# Side-chain changes in a minibinder against 8-oxo-dGTP diphosphatase

The target is 8-oxo-dGTP diphosphatase from Alphaproteobacteria.

Target sequence: MDLRFDPRLYQYQRGLPELTGPAEGCWQLPVQEAAKPILLVTAVALVDTDGRVLIAKRPDGKRMAGLWEFPGGKVKDGETPETALVRELQEELGIDTKTSCLAPFTFASHAYEDFHLLMPLYLCRVWQGIPQALEGQTLKWVRPARLGDYPMPPADVPLVAMLRDFL

Starting binder sequence: GLTLEQKEYAAYASAEAKDYKTLRQNFNSLKRLVRRKLKKGLLTGEEIVYYDKAKIRFFMILYAQ

Co-folded model of the target and the binder:
Amino acid sequence: MDLRFDPRLYQYQRGLPELTGPAEGCWQLPVQEAAKPILLVTAVALVDTDGRVLIAKRPDGKRMAGLWEFPGGKVKDGETPETALVRELQEELGIDTKTSCLAPFTFASHAYEDFHLLMPLYLCRVWQGIPQALEGQTLKWVRPARLGDYPMPPADVPLVAMLRDFL
Amino acid sequence: GLTLEQKEYAAYASAEAKDYKTLRQNFNSLKRLVRRKLKKGLLTGEEIVYYDKAKIRFFMILYAQ
């Protein structure tokens, strides 16, 4: 229940006209195409005490090999994105954290050829252990200002700009 | 200087006043102090998450401008 609800403010906001100009822009562009399956992938920016962010380069032989990404993985049935992140961080990096240590930051929503990616990105500054490359990836701690030097999948590129401005 | 609580309040007040130039200055000031305290280990785990969430809120307001 919304304890801050004020019906006057609600009615105020609902008074907007349908459109304010000619039928242009995003409002009037209906696109009719077959829906792609949504792939839910959770990701995290691990930020160390020096303010550096951990990125991981995909190993050879994987899709998008040689590109850097934030740690994370697919969300399985019965998981939240947060519980999936805790599991993936343990599996991929051997570190332990808690869902309460994850701050939801932003998300990527990106259409690839075969699927539509929905990828929440969290911030995490608190964990136990030292990240280790347990799945053949290459790990690097990178200052936010330098993240743009590392090639990343198209979906991740806008997230890098946001992290650079935020951190 | 100002405490974390005072810097957060200043950012909140400038956001409420829709003074986005001042909000940007206050957000950057809050960010710098949080970063310094993180580096020195002066924040609890709860404070770390709290100030990240507070900073995210102000950041999203500025990003929408």

All structures and outcomes here are computed predictions, not measurements.

## Binder side chains around target F166

The binder with K31I is expected to bind the target less avidly than the starting design. K31, on binder helix 2, donates a hydrogen bond to the backbone of target D165, which an isoleucine side chain cannot do. The mutant cannot be placed reliably on the target, so this explanation is an inference. K31 stays.

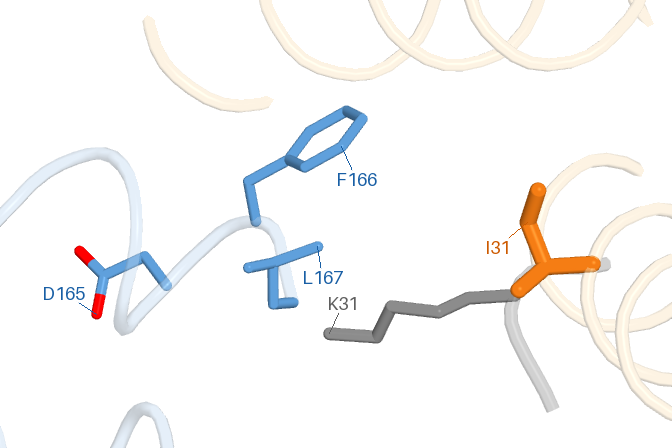
K31I beside target D165, F166 and L167, with the old side chain gray, the new one orange and target residues blue. Here and below, any dashes link polar atoms that lie close in one sampled model; the discussion ignores those that don't recur across predictions.

For mutant K55L, predicted affinity goes sharply up. K55, on binder helix 3, lies against target F166 but brings its positive charge close to target R125. Leucine keeps the contact with the ring, and binder K31 gains a hydrogen bond to the backbone of F166. A hydrophobic side chain probably suits this aromatic neighbor while removing the repulsion. This mutant becomes the best design so far.

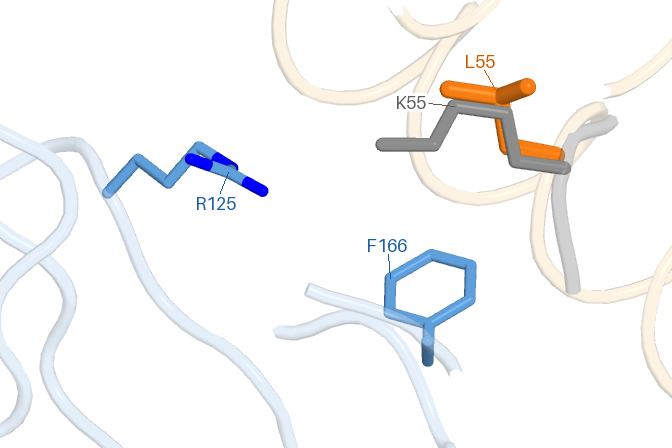
K55L beside target R125 and F166.

With F59D, the binder is predicted to grip the target far worse. F59, on helix 3, spans target F105, D165 and F166, whereas aspartate reaches only F166. Binder M60 also loses target F105 and M162. A short, charged group is probably a poor cover for this largely hydrophobic surface, and the change is dropped.

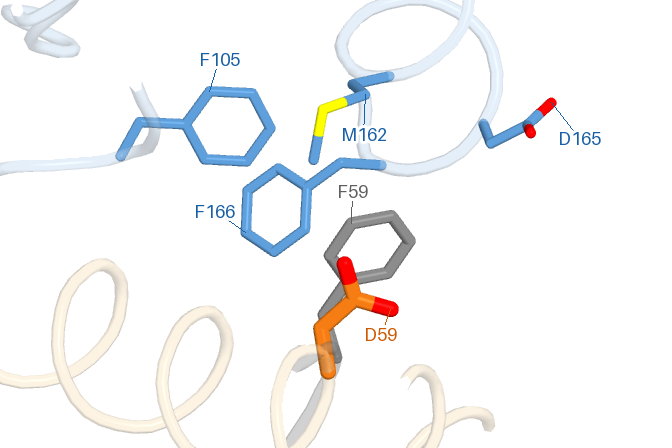
F59D among target F105, M162, D165 and F166.

If M60R is made, predicted binding is comparable to that of the best design so far. Methionine rests against target F105 and M162, while arginine hydrogen-bonds to the backbone of target strand residues P104 and F105. One kind of interaction seems to compensate for the other. With no gain, M60 stays.

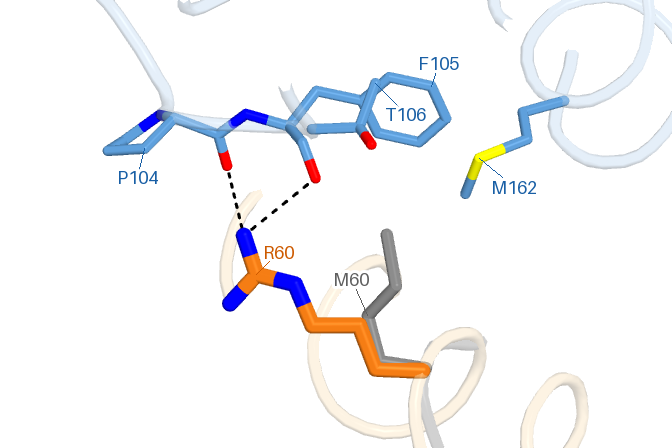
M60R near target P104, F105, T106 and M162.

The binder with K31I+L55Q is expected to bind far less avidly. I31 gives up the hydrogen bond to the backbone of target F166. Q55 still touches that residue, but binder F27 no longer does. Both the missing bond and a polar amide beside the ring may contribute, and neither change is kept.

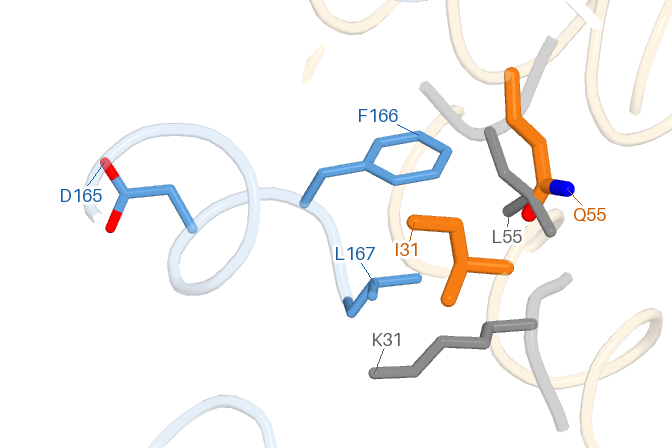
K31I+L55Q beside target D165, F166 and L167.

## The aromatic patch and its rim

For mutant A10L+Y63M, predicted affinity is essentially flat. Position 10, on binder helix 1, has no lasting contact with the target as either residue. On helix 3, Y63 leans on target M162, and methionine lets this contact go. The contact appears dispensable, although the paired changes could mask each other. Neither is carried forward.

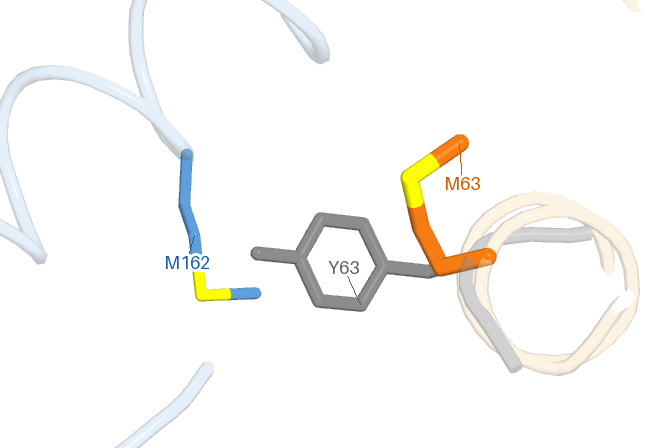
Y63M near target M162.

With L38M+F59V, the modelled grip on the target is much weaker. M38, on binder helix 2, touches target R125 as leucine does, but V59 retains only target F166. Binder I48 loses target V126, and binder M60 loses target F105. Binder K31 and Y63 gain hydrogen bonds to target D165, while binder R35 approaches the like charge of R125. Loss of the ring at 59 is a plausible cause, though this pair alone cannot establish it. Both changes are dropped.

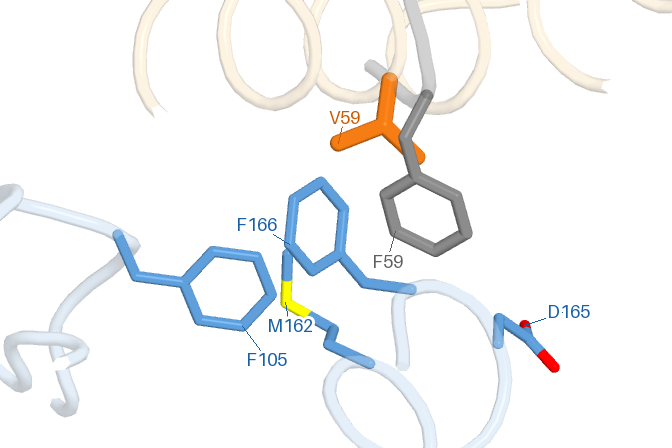
F59V, from L38M+F59V, among target F105, M162, D165 and F166.

If L38A is made, binding is expected to be about the same. Alanine lacks leucine's reach to target R125, and binder R35 again comes near that arginine. The leucine contact therefore seems to contribute little, but removing it brings no advantage, so the design is unchanged.

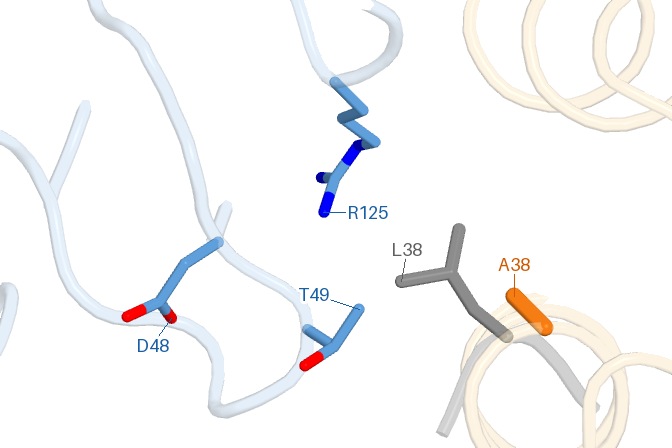
L38A near target D48, T49 and R125.

The binder with F59N+M60F is predicted to bind much less avidly than the best design so far. N59 keeps target F166 but loses F105 and D165. F60 only grazes F105 and lacks methionine's contact with target M162, while binder F27 parts from F166. A ring at 60 apparently cannot stand in for one at 59, and the pair is set aside.

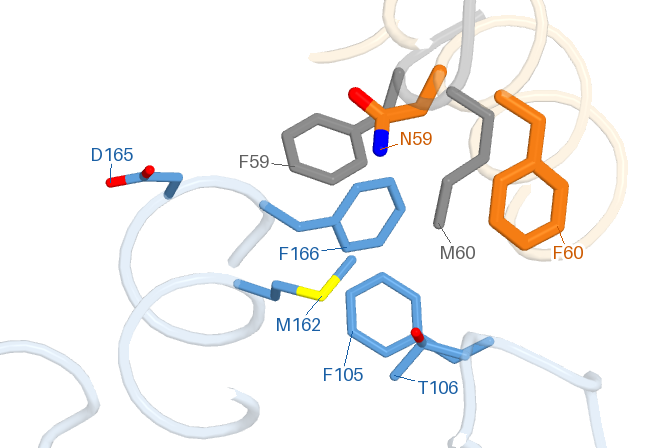
F59N+M60F among target F105, T106, M162, D165 and F166.

For mutant F59H, computed affinity goes steeply down. Histidine still lies against target D165 and F166, and both it and binder K31 gain hydrogen bonds to D165. However, binder positions 59 and 60 both lose target F105. The added bonds seem not to repay the hydrophobic contact lost with a smaller, more polar ring. F59 stays.

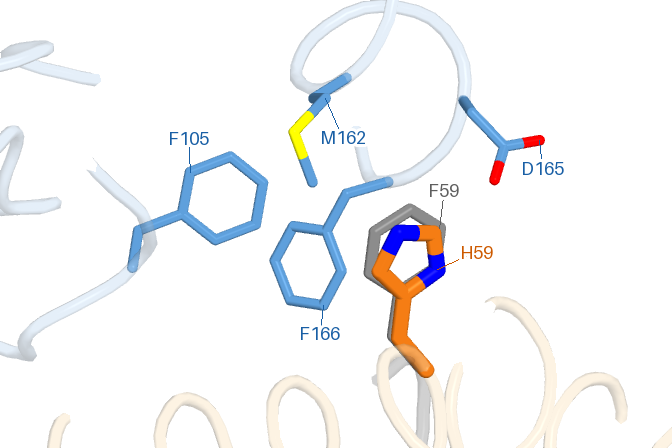
F59H among target F105, M162, D165 and F166.

## Binder helix 3 along the target strand

With L55K+I56Y, the binder is predicted to hold the target far more weakly. K55 keeps contact with target F166 and bonds to its backbone. I56 fits against target F105, L123 and F166, whereas tyrosine loses L123 and bonds to the backbone of F105. The binder shifts: its R24 forms a salt bridge with target D165, and its K31 moves from F166 to target D165 and L167. Binder F27 and I48 lose target F166 and V126, respectively. The restored charge and the bulky ring may both disturb the fit, and neither is kept.

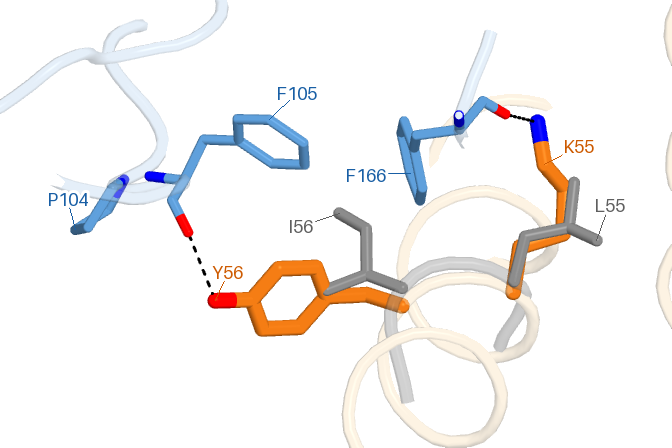
L55K+I56Y beside target P104, F105 and F166, with the old binder laid onto the new pose.

If V49L+I56W is made, predicted binding is far poorer. V49 contacts target C101, but leucine merely brushes target S100. W56, like tyrosine, bonds to the backbone of target F105 and loses target L123. Binder F27, I48 and K53 lose target F166, V126 and A103, respectively. A large ring at 56 may pry the surfaces apart, although neither mutant tests it alone. The pair is discarded.

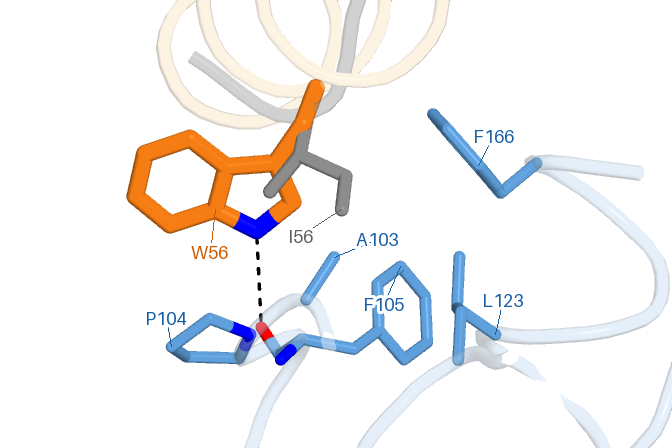
I56W among target A103, P104, F105, L123 and F166.

The binder with F59V alone is expected to bind far less avidly. No dependable bound arrangement emerges, so its new contacts cannot be read. Valine is presumably too small to span target F105, D165 and F166 as phenylalanine does. This change is enough to cause a large loss without L38M, and F59 is retained.

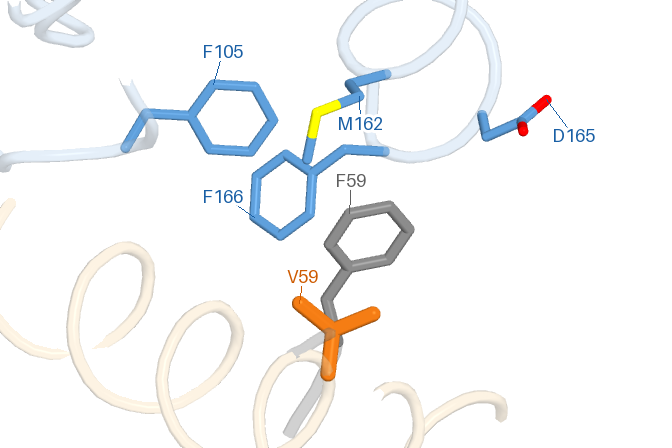
F59V alone among target F105, M162, D165 and F166.

## Around target R125 and away from the interface

For mutant D52M, predicted affinity falls sharply. D52, on binder helix 3, lies against target R125 and forms a salt bridge with it. Neutral methionine cannot supply that charge pairing, which probably explains the loss, though the mutant's placement is too uncertain to confirm it. D52 stays.

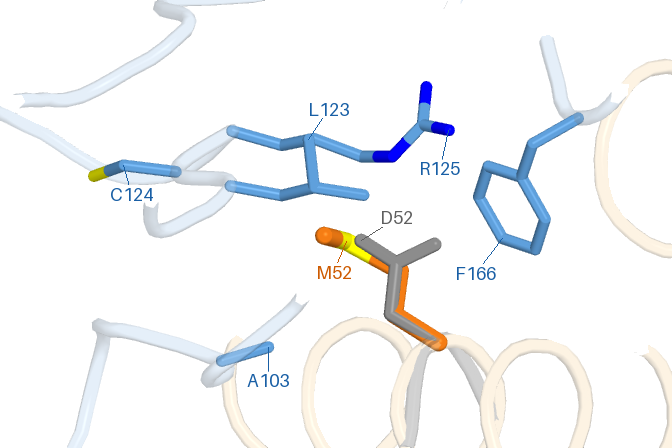
D52M near target A103, L123, C124, R125 and F166, with the mutant laid onto the earlier design's pose.

With V34H, the binder is predicted to grip the target better. V34, on helix 2, makes no persistent contact, while histidine just reaches target R125. The longer, polar side chain may suit the edge of the site, but so light a touch does not fully explain the gain. V34H joins K55L in the best design so far.

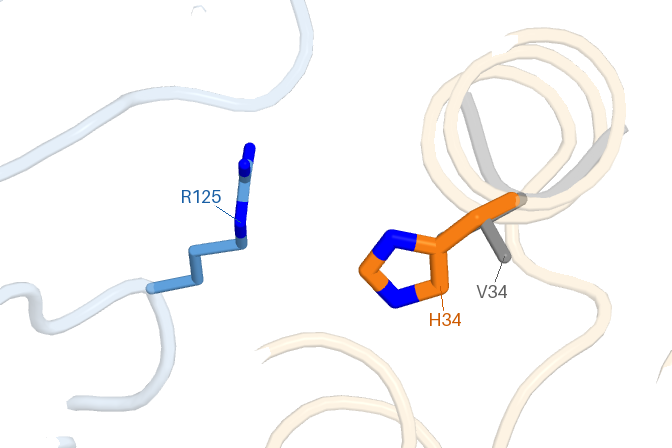
V34H beside target R125.

If L38I+Y63R is made, binding is expected to be stronger. I38 keeps target R125 and adds target loop residue T49, while neighboring binder K39 gains a salt bridge with target D50. R63 rests on target M162 as tyrosine does. The new contacts suggest better engagement of the loop, but neither change is tested alone. Both are carried forward.

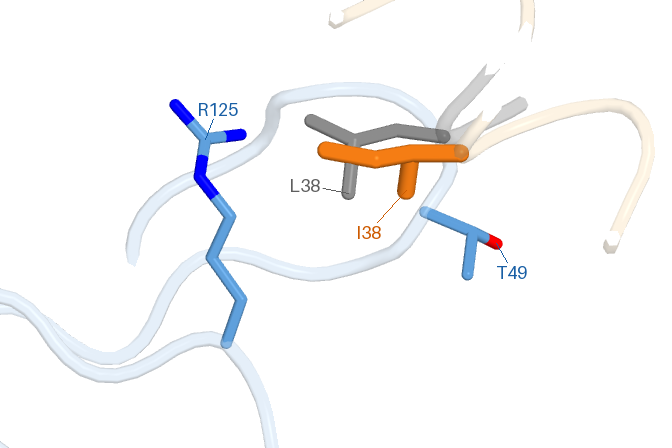
L38I beside target T49 and R125.

The binder with Q6E is predicted to bind about as avidly as the best design so far. Neither glutamine nor glutamate at this helix 1 position makes a lasting contact, so the added charge probably lies too far from the target to matter. Q6 stays.

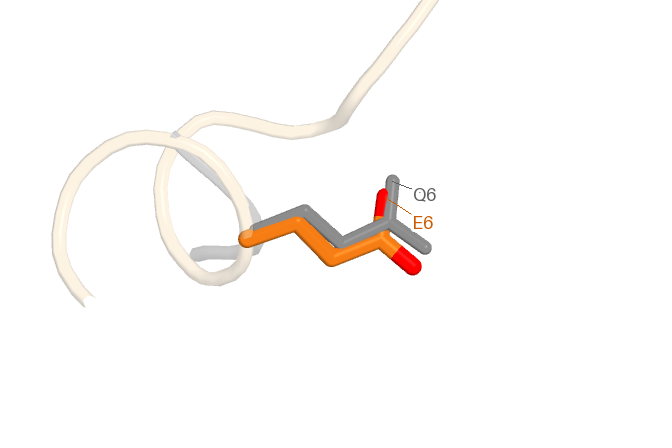
Q6E, with no target residue close enough to be drawn.

## The interface as a whole

The best design overall carries V34H+L38I+K55L+Y63R. Its interface is modelled with confidence, and its predicted binding is far better than that of the starting design.

Final binder sequence: GLTLEQKEYAAYASAEAKDYKTLRQNFNSLKRLHRRKIKKGLLTGEEIVYYDKALIRFFMILRAQ

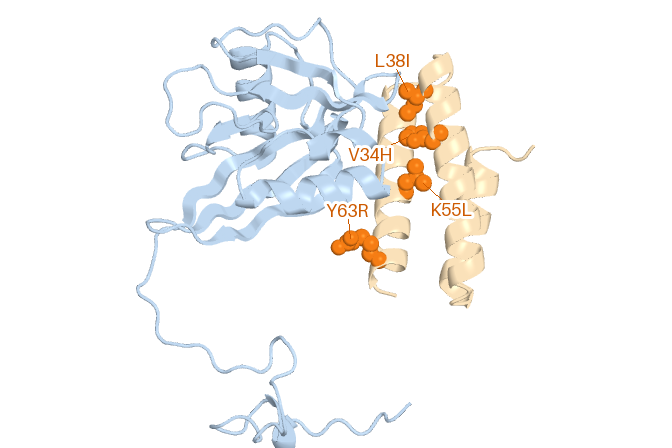
The final complex, with the target pale blue, the binder pale orange and side chains that differ from the start as orange spheres.

The predictions favor a hydrophobic face on binder helix 3 that covers target F105, L123 and F166. Phenylalanine at binder position 59 far outperforms aspartate, valine and histidine, and leucine at 55 is much preferred to lysine. Isoleucine at 56 appears to fit better than large aromatic residues, although that evidence comes from paired changes.

Around this core, the predictions favor aspartate at binder position 52 to pair with target R125, lysine at 31 to bond to the target backbone, histidine at 34, and isoleucine at 38 together with arginine at 63. Binder positions 6, 10, 38, 60 and 63 tolerate some variation. The changes to avoid are a smaller or more polar residue at 59, a positive charge at 55, loss of the polar groups at 31 and 52, and probably extra bulk at 56.